# Substitutions in a minibinder against the antitoxin HigA

The target was the HigA family addiction module antitoxin from Herbaspirillum.

Target sequence: MNNILEEIHPGEILMEEFIEPMQLDRVQLAAHLGITATHLEDLVQGRAEITEEIARQLGAYFDIDPQFWWNLALNYADRVRKKATDHSVACSKTHRPGAMHASAVVPPLRDTPAV

Starting binder: SNIMRKKIKRMIRRVKPIIEAIPEQKNKKILLSLADRREKIAEEVGSKELMEAVKELKEKIKKQ

Predicted complex (target, then binder):
Amino acid sequence: MNNILEEIHPGEILMEEFIEPMQLDRVQLAAHLGITATHLEDLVQGRAEITEEIARQLGAYFDIDPQFWWNLALNYADRVRKKATDHSVACSKTHRPGAMHASAVVPPLRDTPAV
Amino acid sequence: SNIMRKKIKRMIRRVKPIIEAIPEQKNKKILLSLADRREKIAEEVGSKELMEAVKELKEKIKKQ
Repeated sequence: MNNILEEIHPGEILMEEFIEPMQLDRVQLAAHLGITATHLEDLVQGRAEITEEIARQLGAYFDIDPQFWWNLALNYADRVRKKATDHSVACSKTHRPGAMHASAVVPPLRDTPAV
Repeated sequence: SNIMRKKIKRMIRRVKPIIEAIPEQKNKKILLSLADRREKIAEEVGSKELMEAVKELKEKIKKQ
């Protein structure tokens, strides 16, 4: 029903393209990353984010430029942010986003403090 | 078959974010091995669409 916010999370890529095909032991992988097994499960389920430190550790573990993992994380966050922005605008009219003069955009007011 | 079709579609959907994340890098082994595994799956299930996605992924990896 509400699938418009479904983006491919970096944790899915970690699980489906690395852990599963290489038959890695998740307890051992979590230990190598310096995180708990619960934290790794949260990552692969999309409940936790890849931080800069985790990206560095994944890069070292898989012998790949850690920028790959960091790009996955940043690109995902950007896609989610763009979807939230497009959803709020699509209700009135579609405009060229480039009409805005700044790329440094204030975070959406999706979450007002409810004090 | 419907379940298999959804799995293949999701494999295809994962290609674009991987391509966009590839940095300029010297060691391509792990990414090439991922592409080779996807190619094997595309052959086993006979998916032309997945095969096209794999070709695009391999081209991008080799360009880096």

Every complex we will discuss was modeled, so the structures and binding outcomes alike are predictions rather than measurements.

## Trial 1: Asn27→Ser

We began in a binder loop, where Asn27 hydrogen-bonded to the side chain and backbone of the target's Asp63. With Asn27→Ser, the binder was predicted to grip the target far worse, and the starting design remained our reference. Serine only grazed the target's Ile64 and Asp65, while binder Ile30 lost hold of target Phe18 and Met22. The shorter side chain probably could not anchor the loop to Asp63.

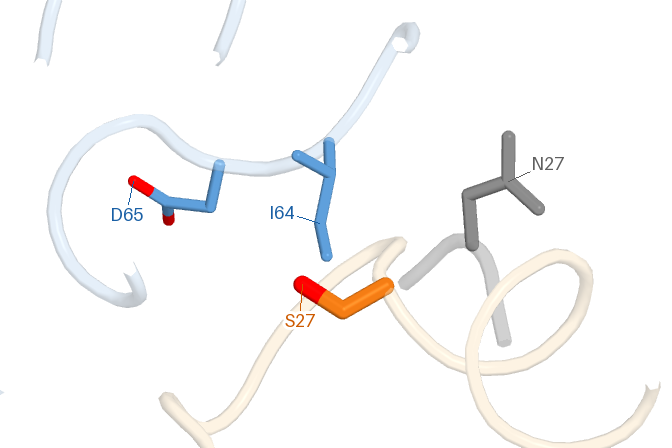
Asn27→Ser near target Ile64 and Asp65, with the old binder laid onto the new pose, the old side chain gray, the new one orange and target residues blue. Only one of the repeated predictions is pictured each time, with dashes for its possible hydrogen bonds; a bond that most other predictions lack is treated as absent in the text.

## Trial 2: Leu31→Pro

In the binder's second helix, Leu31 lay against the target's Ile64 and Phe68. Introducing Leu31→Pro was expected to make binding weaker. Proline reached only Ile64, and although binder Ile30 picked up Phe68, binder Asn27 lost its hydrogen bonds to target Asp63. Proline cannot donate a helical hydrogen bond, so it may have disturbed the helix and the preceding loop.

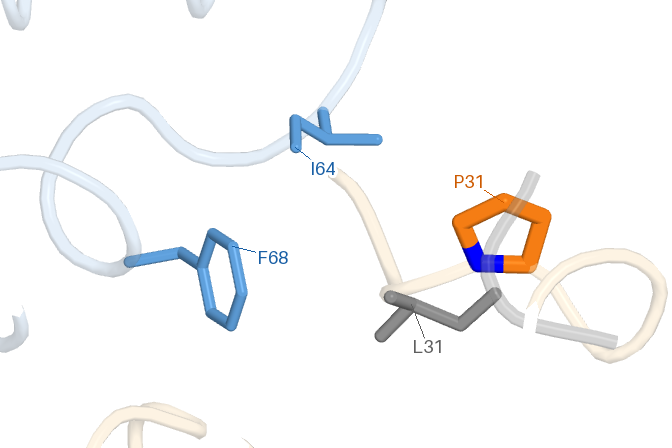
Leu31→Pro with target Ile64 and Phe68.

## Trial 3: Lys16→Glu

Lys16, in the binder's first helix, sat near a like charge, the target's Arg79. The Lys16→Glu variant lost predicted affinity. You might have expected a salt bridge, but glutamate found no lasting partner, and binder Pro17 slipped off target Ile13. The contacts offer no clear explanation.

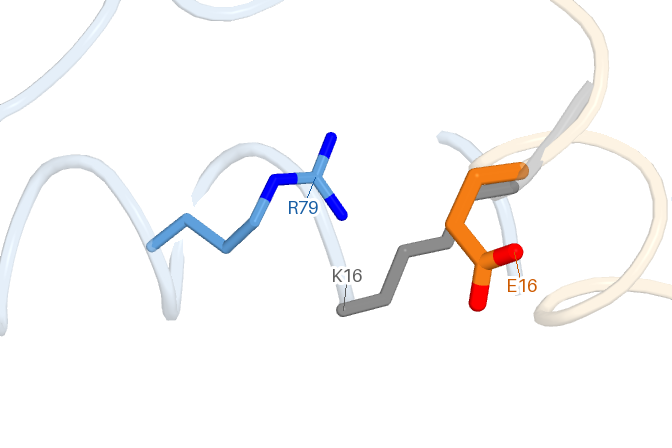
Lys16→Glu with target Arg79.

## Trial 4: Ile61→Val

Ile61, in the binder's third helix, had no lasting contact with the target. With Ile61→Val, the modeled grip was far worse. No reliable bound arrangement emerged, so we had no contacts to interpret. Perhaps isoleucine's extra carbon helped hold the binder's own helices together.

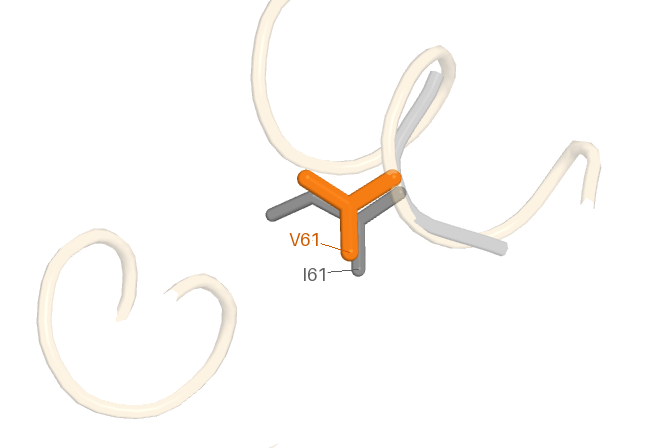
Ile61→Val, with no target residue near enough to draw.

## Trial 5: Leu34→Phe

Back in the binder's second helix, Leu34 rested on the target's Glu17 and Phe18. Leu34→Phe was predicted to weaken binding. The ring kept those partners, but binder Ile30 lost target Phe18 and Met22, and binder Leu31 lost target Ile64. The larger side chain seems to have pried its neighbors away.

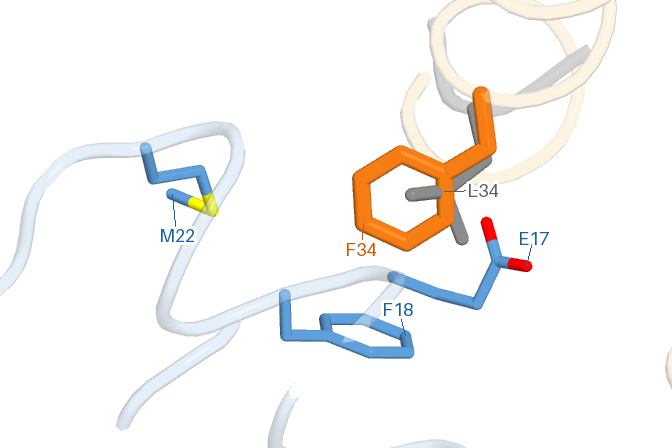
Leu34→Phe with target Glu17, Phe18 and Met22.

## Trial 6: Pro17→Ala

Pro17, in the binder's first helix, touched the target's Ile8 and Ile13. The Pro17→Ala variant kept roughly the same predicted affinity and was not carried forward. Alanine retained only Ile8. Elsewhere, binder Arg10, Arg13 and Gln25 gained contacts while binder Ile18 and Asn27 lost some, and these changes plausibly balanced out.

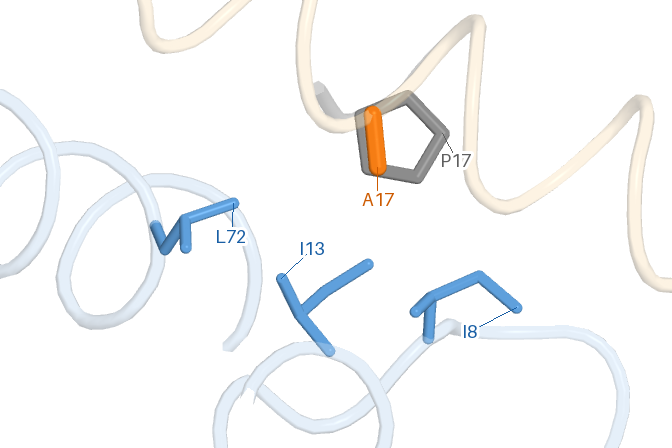
Pro17→Ala with target Ile8, Ile13 and Leu72.

## Trial 7: Ile18→Val

Next door, binder Ile18 nestled against the target's Ile13, Glu17 and Phe68. With Ile18→Val, the binder gripped worse in the prediction. Valine no longer reached Glu17, and binder Pro17 lost target Ile13. The smaller side chain likely left this largely hydrophobic patch underfilled.

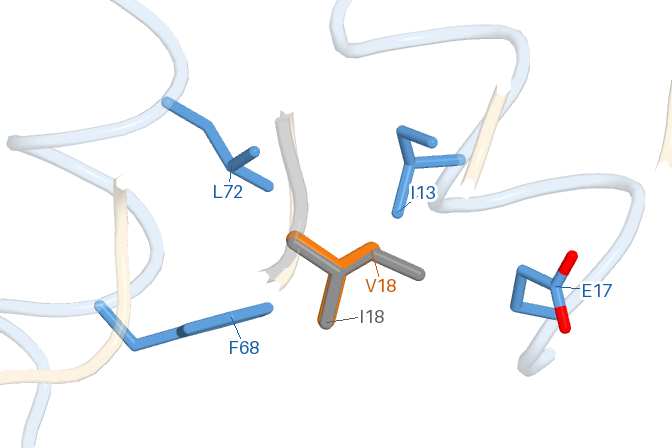
Ile18→Val with target Ile13, Glu17, Phe68 and Leu72.

## Trial 8: Ala21→Ile

Ala21, late in the binder's first helix, fitted against the target's Phe68, Asn71 and Leu72, with its backbone hydrogen-bonded to Asn71. Introducing Ala21→Ile was expected to loosen binding. Isoleucine touched the same residues, but the hydrogen bond disappeared, and binder Pro17, Ile18 and Pro23 each lost contact with a partner. The added bulk probably held the helix away from the target.

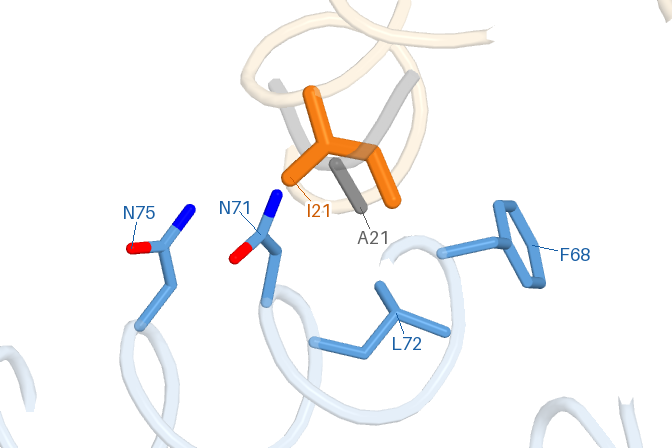
Ala21→Ile with target Phe68, Asn71, Leu72 and Asn75.

## Trial 9: Leu34→Trp

We returned to binder Leu34, seated on the target's Glu17 and Phe18. The Leu34→Trp variant lost computed affinity. Tryptophan hydrogen-bonded to Glu17 but gave up Phe18. Although binder Ile22 gained target Phe68, binder Leu31 lost both Phe68 and Ile64, and binder Ile30 lost target Met22. As with phenylalanine, a large ring apparently spoiled the surrounding fit.

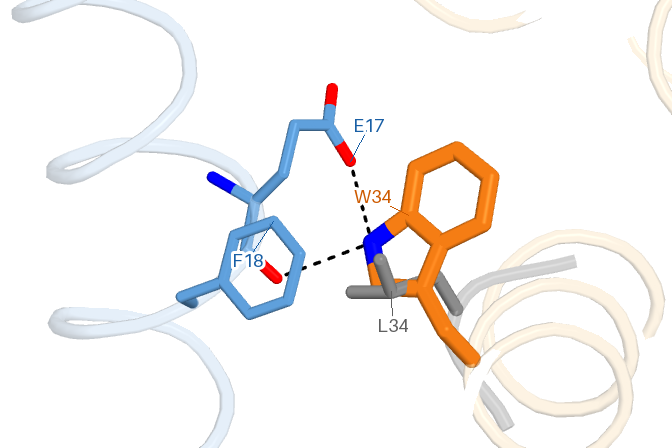
Leu34→Trp with target Glu17 and Phe18.

## Trial 10: Arg14→Asn

Arg14, in the binder's first helix, formed salt bridges with the target's Glu12 and Glu17 and lay along its Ile8, Ile13 and Glu16. With Arg14→Asn, the predicted grip was worse. Asparagine hydrogen-bonded to Glu16 and Glu17, and binder Arg10 paired with Glu16 while losing its packing against Ile8 and Glu12. A short, neutral side chain was probably a poor replacement for a long, positive one spanning this acidic patch.

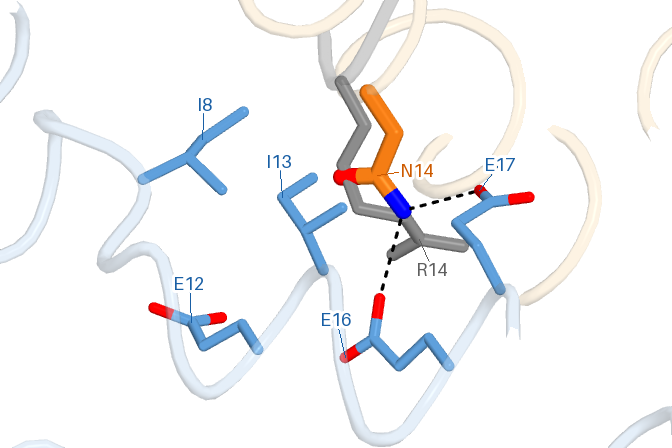
Arg14→Asn with target Ile8, Glu12, Ile13, Glu16 and Glu17.

## Trial 11: Leu34→Arg

Here again was binder Leu34, against the target's Glu17 and Phe18. Leu34→Arg was predicted to make binding far weaker, and the model gave no trustworthy placement for the binder. Despite the nearby glutamate, a long, charged side chain may have been ill suited to a snug site beside Phe18.

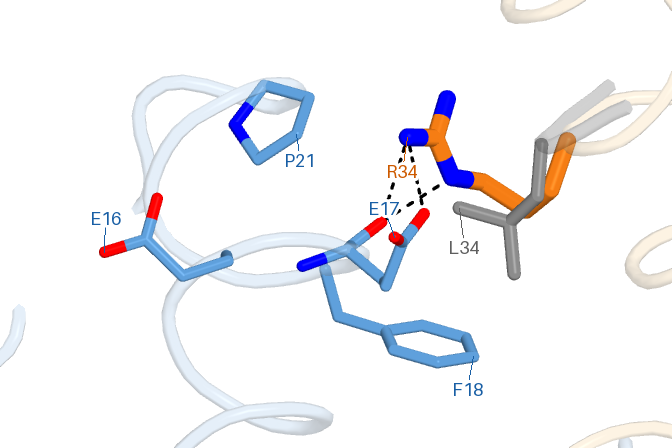
Leu34→Arg with target Glu16, Glu17, Phe18 and Pro21.

## Trial 12: Lys16→Arg

Binder Lys16, you will recall, sat close to the target's positive Arg79. The Lys16→Arg variant lost predicted affinity. Arginine made no lasting contact, binder Pro17 lost target Ile13, and binder Asn27 lost its bond to the backbone of target Asp63. Since keeping and reversing the charge both hurt, charge alone could not explain the preference for lysine.

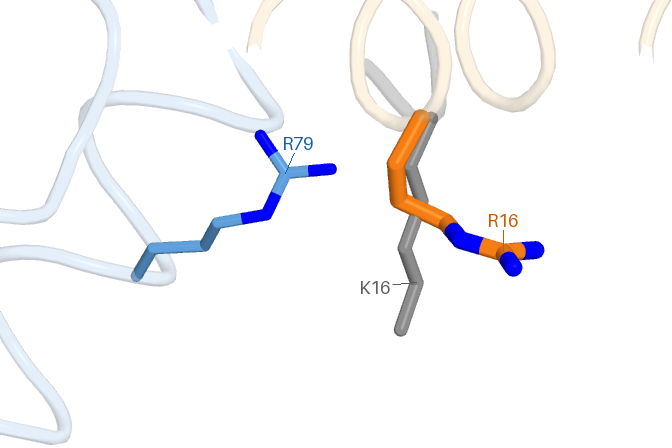
Lys16→Arg with target Arg79.

## Trial 13: Pro23→Lys

Pro23, in the loop after the binder's first helix, leaned on the target's Asp65, Gln67 and Phe68. With Pro23→Lys, the binder was predicted to grip better, and this became the reference. Lysine itself had no lasting partner, and binder Pro17 and Ile30 lost target Ile13 and Met22, respectively. However, binder Ile22 now met target Phe68, and binder Gln25 hydrogen-bonded to the backbone of target Asp65. Removing the rigid proline may have let the loop settle more favorably.

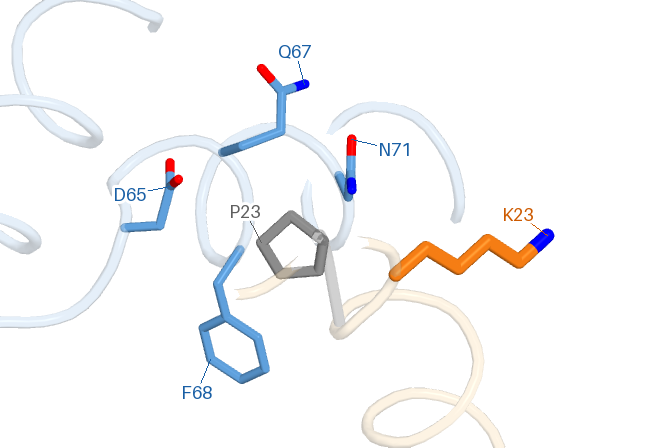
Pro23→Lys with target Asp65, Gln67, Phe68 and Asn71.

## Trial 14: Gln25→Glu

In the new reference, binder Gln25 lay against the target's Asp65 and hydrogen-bonded to its backbone. Introducing Gln25→Glu was expected to make binding far weaker. Glutamate held no lasting contact, binder Arg14 lost target Ile13, and the salt bridge from binder Glu20 to target Arg79 disappeared. Glutamate lacks the amide's hydrogen-bond donor, and the acidic target loop probably repelled it as well.

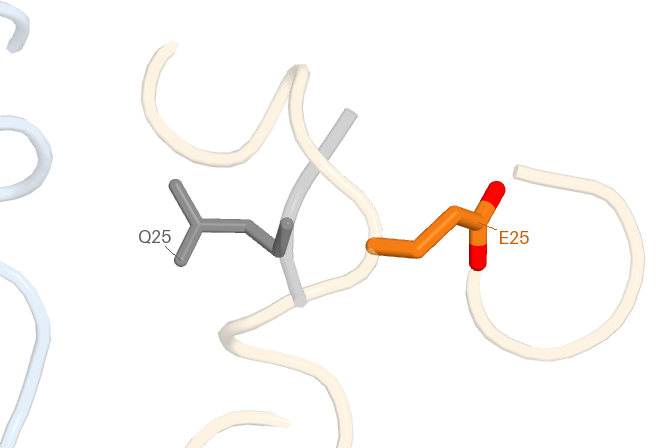
Gln25→Glu, with the old binder laid onto the new pose and no target residue near enough to draw.

## Trial 15: Gln25→His

We stayed with binder Gln25 and its bond to the backbone of target Asp65. The Gln25→His variant lost a great deal of predicted affinity. Histidine still touched Asp65, but without the hydrogen bond. Its ring presumably could not reproduce the reach and angle of glutamine's amide.

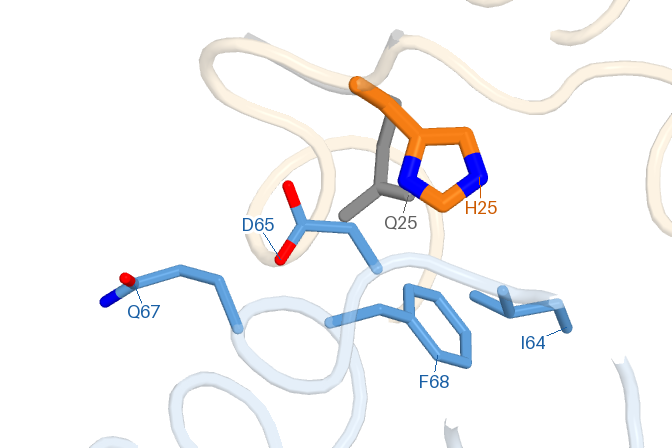
Gln25→His with target Ile64, Asp65, Gln67 and Phe68.

## Trial 16: Arg38→Lys

Arg38, in the binder's second helix, formed a salt bridge with the target's Glu17 and hydrogen-bonded to the backbone of its Glu16. With Arg38→Lys, the modeled grip was better, so the reference now carried Lys23 and Lys38. Lysine kept only the salt bridge. Binder Gln25 gained target Ile64, while binder Arg10 and Arg14 lost packing against target Glu12 and Ile13, respectively. These mixed changes do not clearly explain the improvement.

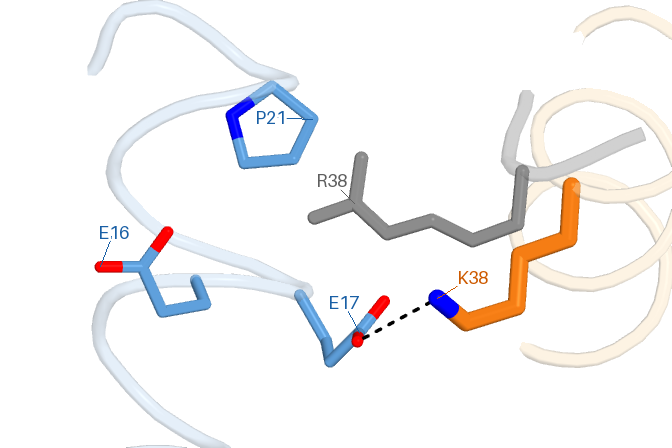
Arg38→Lys with target Glu16, Glu17 and Pro21.

## Trial 17: Gln25→Leu

Binder Gln25 now touched the target's Ile64 as well as Asp65, still bonded to the latter's backbone. Gln25→Leu was predicted to weaken binding greatly. Leucine lay against target Asp65, Gln67 and Phe68, and binder Asn27 gained a backbone bond to Asp65, but binder Pro17 and Ile30 lost target Ile8 and Phe18, respectively. Hydrophobic contact apparently could not replace glutamine's hydrogen bond.

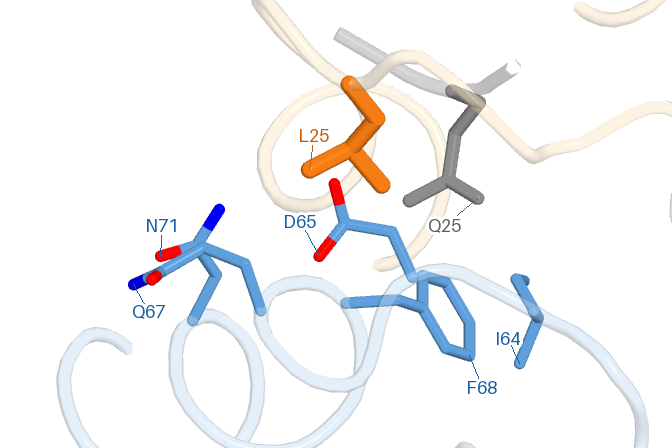
Gln25→Leu with target Ile64, Asp65, Gln67, Phe68 and Asn71.

## Trial 18: Gln25→His

Histidine came up again, this time with Lys38 present and binder Gln25 engaging target Ile64 and Asp65. The Gln25→His variant suffered a large loss of computed affinity. Histidine merely brushed Asp65, although binder Ile30 gained target Phe62 and Ile64. The missing hydrogen bond, common to every replacement here, was again the likely cause.

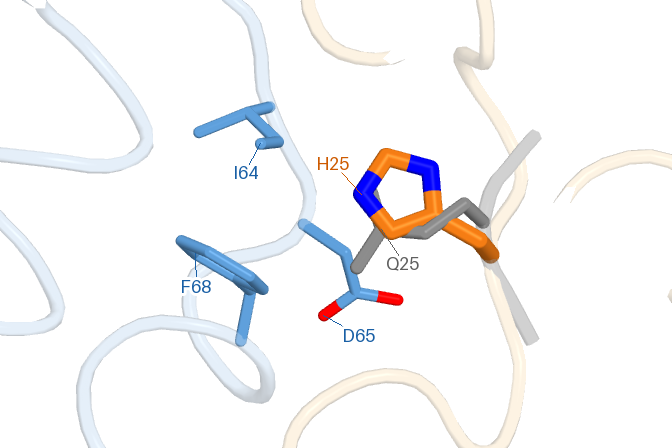
Gln25→His with target Ile64, Asp65 and Phe68.

## Trial 19: Arg37→Tyr

Arg37, in the binder's second helix, rested on the target's Pro21 and hydrogen-bonded to the backbone of its Glu17. With Arg37→Tyr, the binder was predicted to grip worse. Tyrosine kept Pro21 but lost the hydrogen bond. The backbone of binder Glu20 gained a bond to target Asn75, while binder Gln25 lost target Ile64. Arginine probably suited this spot because it could both pack and reach the backbone.

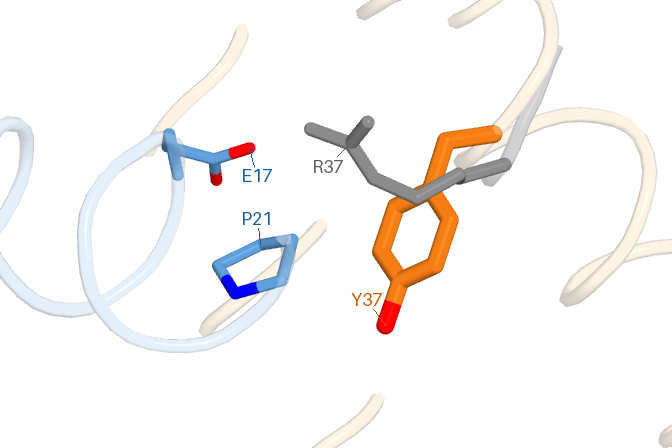
Arg37→Tyr with target Glu17 and Pro21.

## What this target wants

The best design carried Pro23→Lys and Arg38→Lys. It had a confidently modeled interface and was predicted to bind far better than the starting design.

Final binder: SNIMRKKIKRMIRRVKPIIEAIKEQKNKKILLSLADRKEKIAEEVGSKELMEAVKELKEKIKKQ

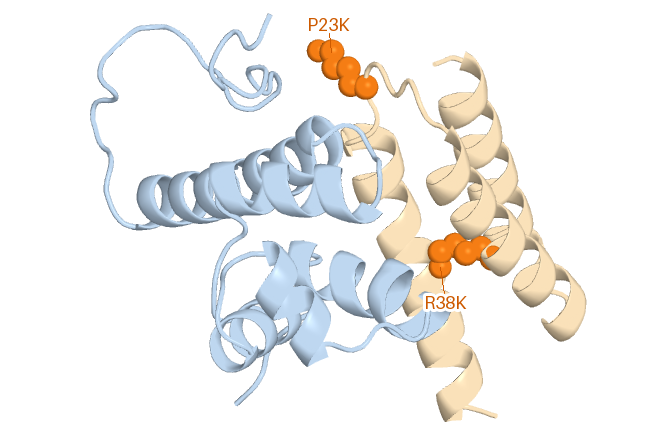
The final complex, with the target pale blue, the binder pale orange and the side chains that differ from the start as orange spheres.

So what did the predictions favor? At the center, they favored closely fitted hydrophobic side chains over the target's Ile13, Phe18, Ile64, Phe68 and Leu72. On the binder, that meant isoleucine at 18, a small alanine at 21, and leucines at 31 and 34, supported by Ile22 and Ile30.

Along the target's acidic Glu12, Glu16 and Glu17, they favored long, positive binder side chains: arginine at 14 and 37, and lysine at 38. Binder Arg10 and Arg13 also engaged the target, though neither was varied. Against the target's loop from Asp63 to Asp65, they favored hydrogen-bonding amides, binder Gln25 and Asn27, with lysine preferred to proline at nearby position 23.

The predictions argued against extra bulk at binder positions 21 and 34, charge at 34, proline at 31, shorter side chains at 14 and 18, and tyrosine at 37. They also favored keeping binder Lys16 and Ile61, for reasons the interface did not reveal. Above all, they warned against replacing the loop amides, where every substitution tried brought a large predicted loss.